Minibinder variants against RNA polymerase subunit sigma-70

The target is RNA polymerase subunit sigma-70 from Bacillota, or possibly one domain of it.

Target sequence: MDDREIIGLFWRRDPAALRETAAAYGARLHRLAAGILKNGEDAEEIVNDTYFKAWNAIPPEKPRFLFAYLAKICRFAAFDRLDRSQAAKRSAEIVELTAEMELCIPGDAVERQLESEEIARLLNRFLGTLSEESRRFFVLRYWYADSVRSISERCGVSESRIKVSLYRTRKKLRHYLESEDISL

Starting binder: SPGYSRILRLFRKIIEFLIRDLRRYIEALRNGKGVAEAKRRFAFLLFAVVAVGQVLEDDEDEAN

Predicted complex (target, then binder):
């Protein structure tokens, strides 16, 4: 069953939506969660939590790419469990965010044999083109999986301003990806 | 559109890399070598999946 059909089940409130999601993506989600948590029992719990959050969010959410949507929820839940998202540490790390992300990219002396490393450089360069405010919102939203409401509360900025900033940043990312020559 | 198709191919490739680097991370855990690097690469690819996925979702929303 493809993503469009599964989303249709969610919108009709058919419990088969969860069964079909687990059949299509359960193994991938479990590997993702287990990779973060190093514990199969904790990973299973996070995957189940992911399904319940998707059930409560769809509708009105209408993701075209169901795995990417589920992976976002799963990553947030798994990192929250690891205690890496302690509120004090998140606040302190906002200032050092670019430095943390550069640790995810090998040094310039390393031969770029892996295509994943090129993707990481591309995205890090893109983040470097953003204003400090736009970069902060984008990284809080997509790297730390903070909700728009949480970002609003932490930064003292309206949800509307954050949503507009995130939308504009995604449009810039789209244009940037279209213009880059990525050897695939 | 040609731009959409290019981003979609990139997205699918990022997912393939994510799955591969997850396997490498698990292997790194087993042998105790390169764990920190493997974890960072995995985390960055997950960020890429989420960010690029949302870009593609935006195009779907604008078309509707």
């Amino acid at each position: 069953m493809d993503d469009r059909e599964i989303i249709g089940l969610f919108w009709r409130r058919d419990p088969a939506a969860l069964r079909e999601t687990a059949a299509a993506y359960g193994a991938r989600l479990h590997r993702l969660a287990a990779g973060i948590l190093k514990n199969g029992e904790d990973a299973e719990e996070i995957v189940n939590d992911t399904y319940f959050k998707a059930w409560n969010a769809i509708p009105p959410e209408k993701p075209r790419f169901l795995f990417a949507y589920l992976a976002k929820i799963c990553r947030f839940a798994a990192f929250d469990r690891l205690d890496r998202s302690q509120a004090a540490k998140r606040s302190a790390e906002i200032v050092e965010l670019t430095a943390e992300m550069e640790l995810c990219i090998p040094g310039d002396a390393v031969e770029r044999q892996l295509e994943s490393e090129e993707i990481a450089r591309l995205l890090n360069r893109f983040l470097g083109t953003l204003s400090e405010e736009s970069r902060r919102f984008f990284v809080l939203r997509y790297w730390y999986a903070d909700s728009v409401r949480s970002i609003s509360e932490r930064c003292g900025v309206s949800e509307s301003r954050i949503k507009v900033s995130l939308y504009r940043t995604r449009k810039k990312l789209r244009h940037y990806l279209e213009s880059e020559d990525i050897s695939l | 559109s040609p731009g959409y198709s290019r981003i979609l191919r990139l997205f699918r490739k990022i997912i393939e890399f994510l799955i591969r680097d997850l396997r490498r991370y698990i292997e790194a855990l087993r042998n105790g070598k390169g764990v920190a690097e493997a974890k960072r690469r995995f985390a960055f690819l997950l960020f890429a999946v989420v960010a690029v996925g949302q870009v593609l979702e935006d195009d779907e929303d604008e078309a509707n």

All structures and outcomes here are computed rather than measured, with binding predicted from how a model scores the interface.

The starting binder is the initial reference, and the first mutant changes two of its loop residues, with S1P and E62R. Ser1 only grazes target Arg174, while Glu62 hydrogen-bonds to target Tyr167 and forms a salt bridge with Lys171. Predicted binding is about the same, so neither mutation is kept. Pro1 stays as peripheral as the serine, and Arg62 finds no lasting partner, which suggests that the polar contacts of Glu62 are dispensable here.

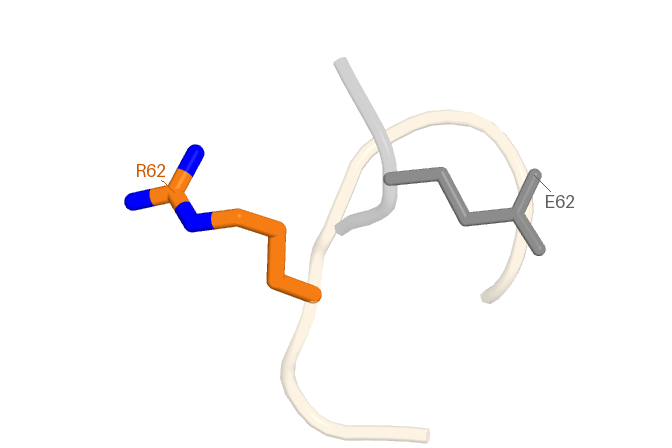
E62R, with the old binder laid onto the new pose, the old side chain in gray and the new in orange; target residues, blue in close-ups, are too distant to be drawn here. Here and below, any dashes link polar atoms that lie close in one sampled model; the text goes by what most predictions agree on, which may be fewer bonds.

A43D replaces an alanine in the binder's second helix that lies just within reach of target Arg75 and Trp143. This mutant is predicted to bind more tightly and becomes the reference. Asp43 rests against Trp143, and its binder neighbor Phe44 picks up target Ile119. The longer side chain probably closes a gap that a methyl group leaves open.

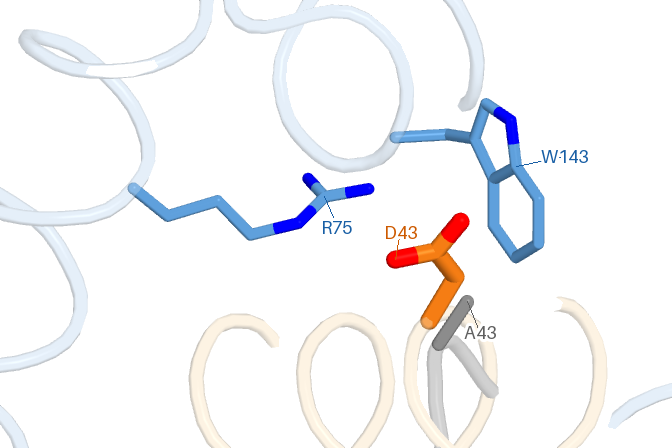
A43D with target Arg75 and Trp143.

Further along the second helix, V55Y alters a valine nestled against target Arg170, Leu173 and Arg174. Binding is predicted to be far weaker, and the valine stays. The model cannot place this mutant with confidence, so its contacts are uncertain. A site that fits a small branched side chain may have no room for a phenol ring.

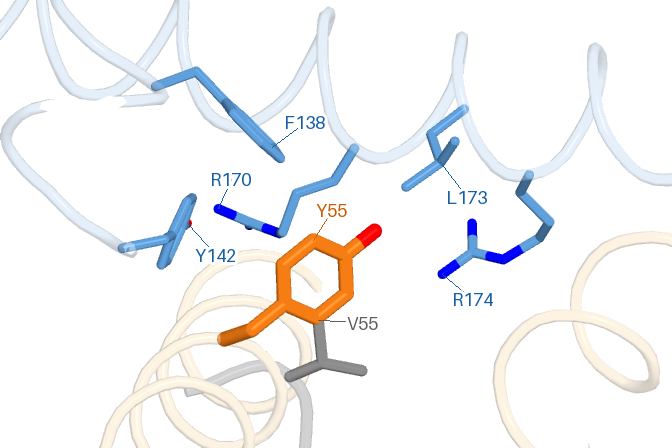
V55Y with target Phe138, Tyr142, Arg170, Leu173 and Arg174.

F47Y adds a hydroxyl to a second-helix ring that sits among target Met101, Phe138, Tyr142 and Trp143. The mutation is computed to be highly unfavorable and is dropped. No reliable pose emerges. A likely cause is that the hydroxyl crowds this largely aromatic pocket, or sheds its water without finding a hydrogen-bond partner.

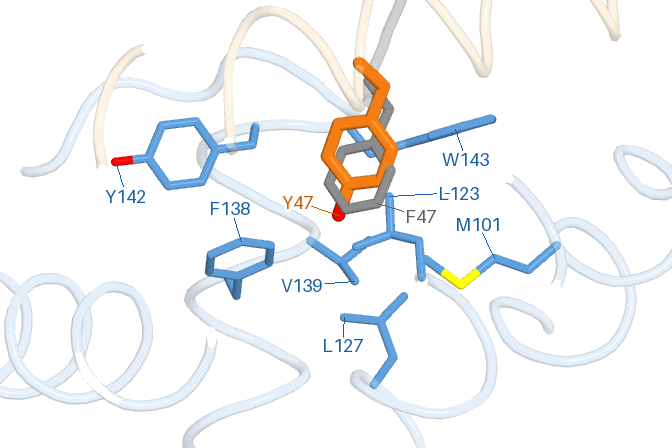
F47Y amid target Met101, Leu123, Leu127, Phe138, Val139, Tyr142 and Trp143.

R6N and D58E come together. Arg6, in the first helix, hydrogen-bonds to the target backbone at Glu178 and Glu180, and Asp58, at the end of the second, lies against target Arg170 in a salt bridge. The pair is far inferior by the score, leaving the reference unchanged. Glu58 preserves the aspartate's interactions, whereas Asn6 has no persistent contact. Asparagine may be too short to reach the target backbone, though the two effects are not separated.

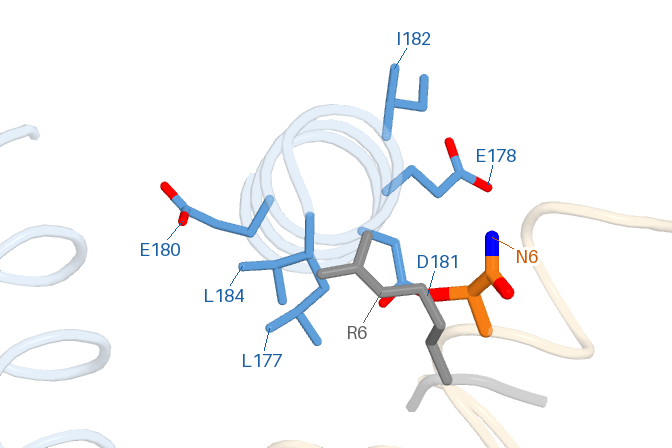
R6N with target Leu177, Glu178, Glu180, Asp181, Ile182 and Leu184.

L10I and F44K change one residue in each helix. Leu10 touches target Ile182 and Leu184, and Phe44 is surrounded by target Met101, Ile119, Ala120, Leu123 and Trp143. The mutant is predicted to bind much worse and is set aside. Its placement on the target is uncertain. Putting a charge into the nonpolar site of Phe44 seems the likelier cause, but the isoleucine could contribute.

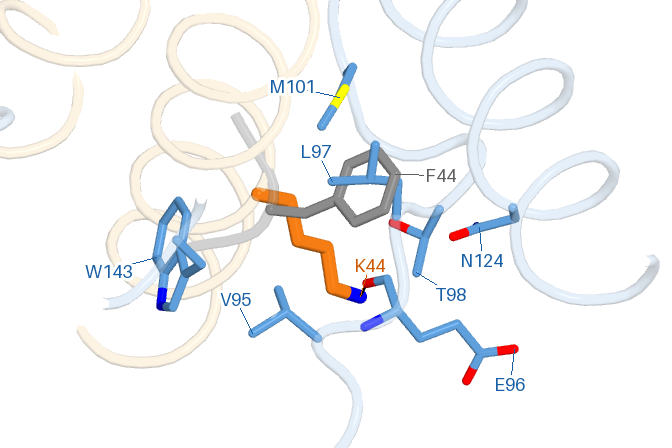
F44K with target Val95, Glu96, Leu97, Thr98, Met101, Asn124 and Trp143.

E57F replaces a glutamate near the end of the second helix that only brushes target Pro63. By the score the mutant is greatly inferior, so Glu57 remains. The model settles on no trustworthy pose, and the glutamate's faint contact does not explain so large a drop.

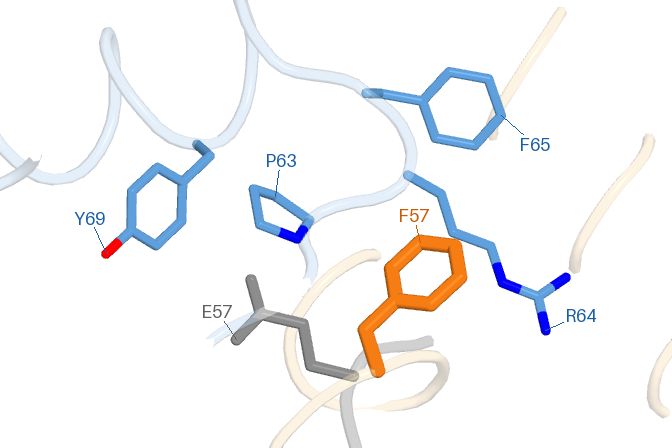
E57F with target Pro63, Arg64, Phe65 and Tyr69.

D58M exchanges the aspartate paired with target Arg170 for a neutral, flexible side chain. Computed binding hardly changes, and Asp58 is retained. Met58 lies along target Tyr167, Arg170 and Lys171, while binder Asp59 loses its salt bridge to target Arg174. Nonpolar contact with these long side chains seems to make up for the lost ion pairs.

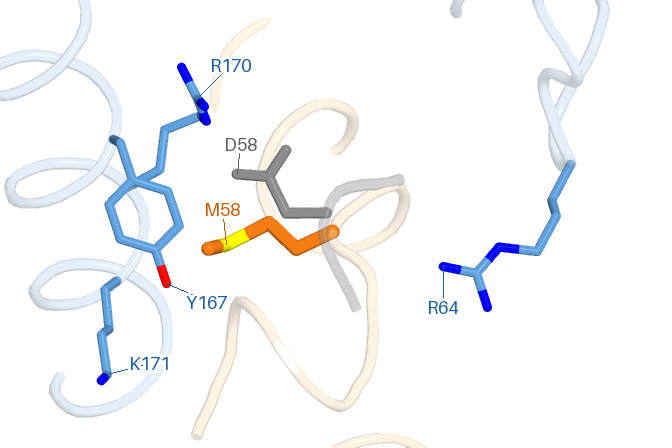
D58M with target Arg64, Tyr167, Arg170 and Lys171.

D43N turns the aspartate resting on target Trp143 into its amide. The mutant is level with the reference by the score and is not adopted. Asn43 still touches Trp143 and adds a hydrogen bond to target Arg75. This suggests that reaching the tryptophan matters more at this position than carrying a negative charge.

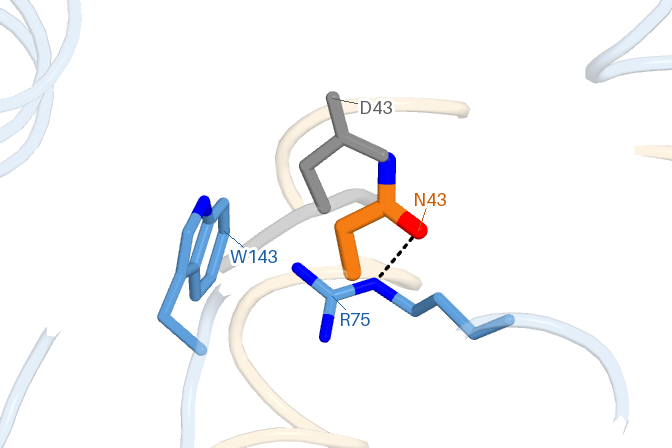
D43N with target Arg75 and Trp143.

The next mutant combines R6K with L45W. Arg6 donates hydrogen bonds to the backbone of target Glu178 and Glu180, and Leu45, in the second helix, scarcely reaches target Ser116. The pair is predicted to bind better, and both mutations join Asp43 in the reference. Lys6 keeps those backbone bonds, adds one to target Leu177 and leans on Glu178. Trp45 spreads over target Ser116, Ile119 and Ala120, and binder Lys13 gains a salt bridge with target Glu115. Better backbone bonding, wider coverage of the target helix, or both could account for the gain.

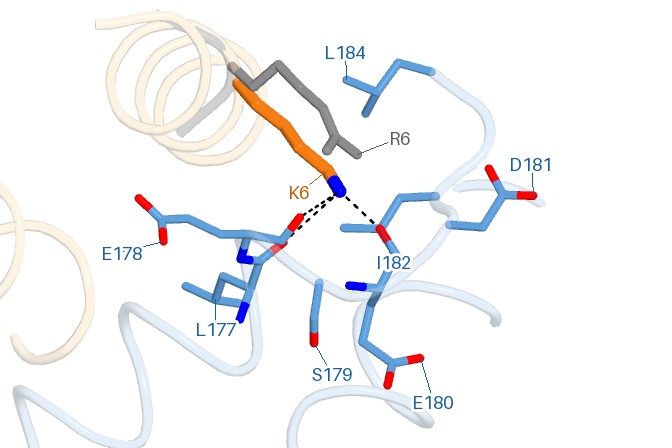
R6K with target Leu177, Glu178, Ser179, Glu180, Asp181, Ile182 and Leu184.

I19V shortens a first-helix side chain in marginal contact with target Arg28, while D43E lengthens the one on target Trp143. Predicted binding is essentially unchanged, and the reference stands. Val19 has no regular partner, and Glu43 holds on to Trp143. Position 43 again appears tolerant of polar side chains that reach the ring.

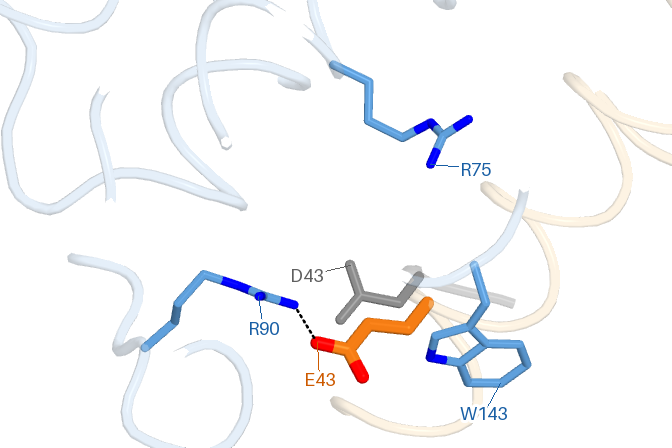
D43E with target Arg75, Arg90 and Trp143.

F11N and W45Y alter two aromatic residues. Phe11, in the first helix, lies on target Phe65 and Ala68, and Trp45 covers target Ser116, Ile119 and Ala120. The combination is computed to be strongly unfavorable and is discarded. The binder shifts, Asn11 makes no consistent contact, and Tyr45 hydrogen-bonds to target Glu117 while keeping only Ala120 of the tryptophan's partners. Both sites give up nonpolar contact, so either could be responsible.

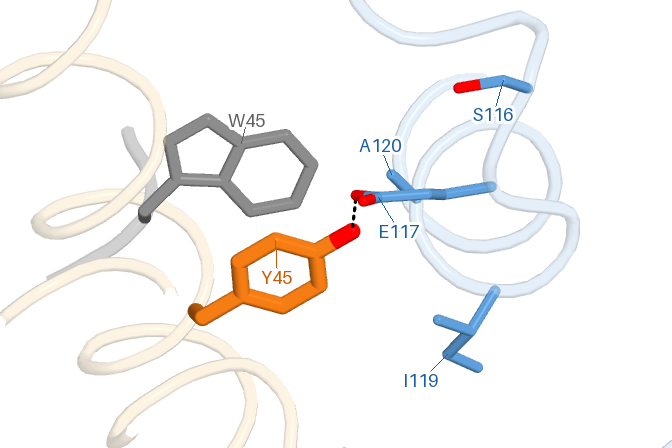
W45Y with target Ser116, Glu117, Ile119 and Ala120.

D58T places a threonine where the aspartate forms its salt bridge with target Arg170. This mutant is predicted to bind far more weakly and is not kept. Thr58 has no stable contact with the target. Since methionine is tolerated here, losing the charge is probably not the whole reason: threonine also lacks the length to lie along Arg170, and its branching suits a helix poorly.

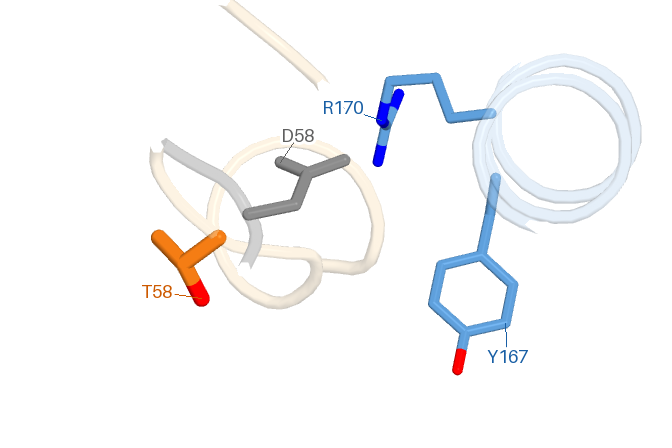
D58T with target Tyr167 and Arg170.

L18W is paired with E62D. Leu18, in the first helix, skims target Phe67, and Glu62 has a salt bridge with target Lys171. The mutant is inferior by the score, so both original residues stay. Trp18 now rests on Phe67, and Asp62 trades the salt bridge for a hydrogen bond to target Tyr167. Binder Tyr25 also loses its hold on target Gly35, hinting that the bulkier ring disturbs the first helix, although neither mutation is tested alone.

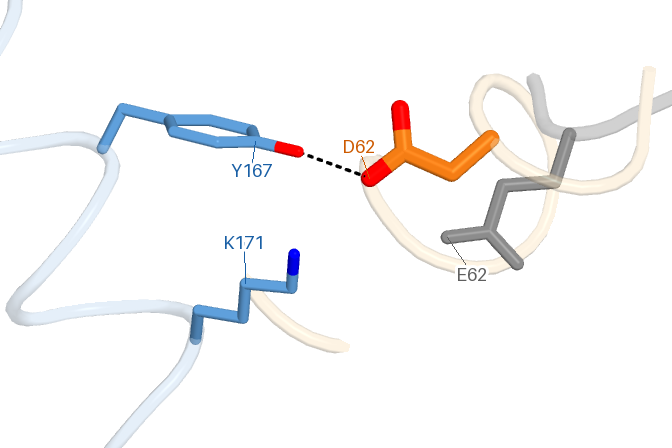
E62D with target Tyr167 and Lys171.

F47L and E57W both fall in the second helix. Phe47 fills the pocket of target Met101, Leu127, Phe138, Tyr142 and Trp143, and in this reference Glu57 hydrogen-bonds to the backbone of target Arg64. Predicted binding is much worse, and the pair is rejected. There is no dependable pose to inspect. Leucine may underfill the pocket, but the result for E57F makes a ring at position 57 suspect as well.

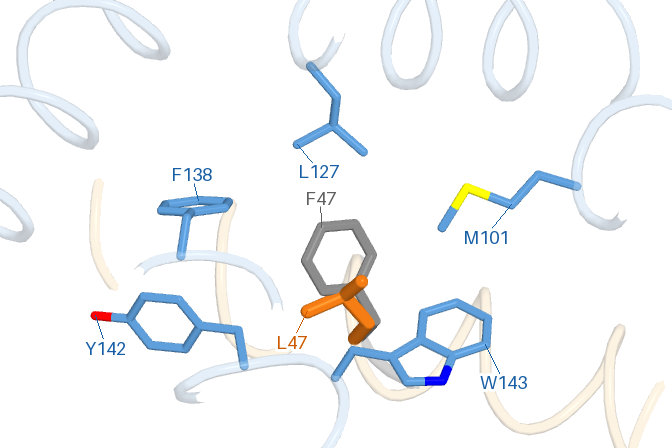
F47L, laid onto the reference's pose, with target Met101, Leu127, Phe138, Tyr142 and Trp143.

R41E and F44N lie about a turn apart in the second helix. Arg41 touches target Cys104 and hydrogen-bonds to its backbone, while Phe44 contacts target Met101, Ala120, Leu123 and Trp143. Together they are computed to be very unfavorable, and neither is carried forward. The modelled complex is too uncertain to yield contacts. As with F44K, a polar residue in the nonpolar site is a plausible cause, though the charge reversal may add to it.

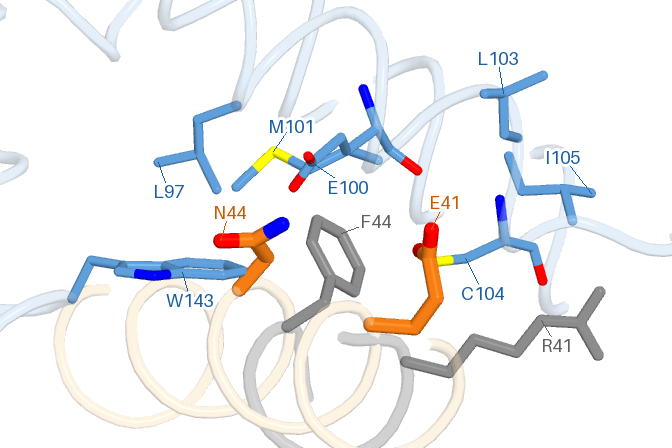
F44N and R41E, laid onto the reference's pose, with target Leu97, Glu100, Met101, Leu103, Cys104, Ile105 and Trp143.

V50R is combined with E62Y. Val50, midway along the second helix, touches target Lys72 and Tyr142, and Glu62 pairs with target Lys171. The mutant is predicted to bind more tightly and takes over as the reference. Arg50 stays against Tyr142 and hydrogen-bonds to the backbone of target Tyr142 and Trp143. Tyr62 lies on target Arg174 and hydrogen-bonds to Glu178. The binder shifts, and its Tyr4 and Leu8 lose their respective interactions with target Arg64 and Phe65. The new contacts apparently outweigh such losses, but each mutation's share is unknown.

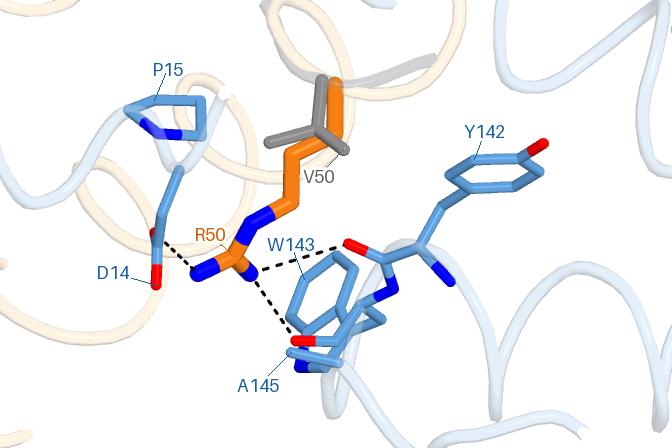
V50R, with the old binder laid onto the new pose, beside target Asp14, Pro15, Tyr142, Trp143 and Ala145.

W45H and L46Y change adjacent second-helix residues. Trp45 now sits on target Ser116 and Ile119, and Leu46 has no sustained contact. The score puts this mutant far below the reference, which is retained. In a shifted pose, His45 hydrogen-bonds to Ser116 but no longer covers Ile119, and Tyr46 finds no steady partner. The tyrosine tried at position 45 also misses Ile119, so the smaller ring is a reasonable suspect, although both cases include another mutation.

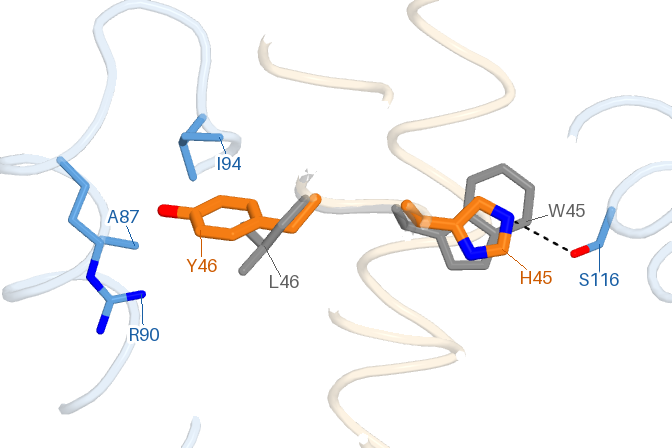
W45H and L46Y, with the old binder laid onto the new pose, beside target Ala87, Arg90, Ile94 and Ser116.

The best design overall carries R6K, A43D, L45W, V50R and E62Y. It is predicted to bind far better than the starting binder, and its interface is modelled with confidence.

Final binder: SPGYSKILRLFRKIIEFLIRDLRRYIEALRNGKGVAEAKRRFDFWLFAVRAVGQVLEDDEDYAN

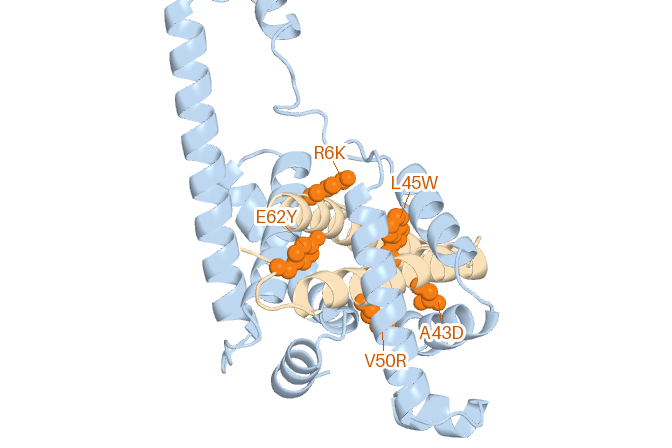
The whole final complex, with the target in pale blue, the binder in pale orange and the side chains that differ from the start as orange spheres.

Against this target, the predictions favor a closely fitted nonpolar core on the binder's second helix. Phe44 meets target Ala120, Leu123 and Trp143, Phe47 occupies the pocket of target Leu127, Phe138, Tyr142 and Trp143, and the small Val55 fits beside target Arg170, Leu173 and Arg174. A broad ring at binder position 45 appears to suit target Ser116 and Ile119. From the first helix, Ile7, Leu10, Ile14 and Phe17 extend the nonpolar surface over target Ile119 and Leu177, though none of them is varied alone.

Around that core, the favored side chains are those that reach a partner. These include aspartate, asparagine or glutamate at binder position 43 against target Trp143, and aspartate or methionine at 58 against target Arg170. The best design also uses the long basic Lys6 and Arg50 to hydrogen-bond to the target backbone, and Tyr62 to engage target Arg174 and Glu178, each introduced as part of a pair.

The predictions argue against tyrosine at binder positions 47 and 55, phenylalanine at 57 and threonine at 58. With less certainty, because the evidence comes from double mutants, they also disfavor polar residues at 11 and 44, leucine at 47, smaller rings at 45 and a short neutral side chain at 6.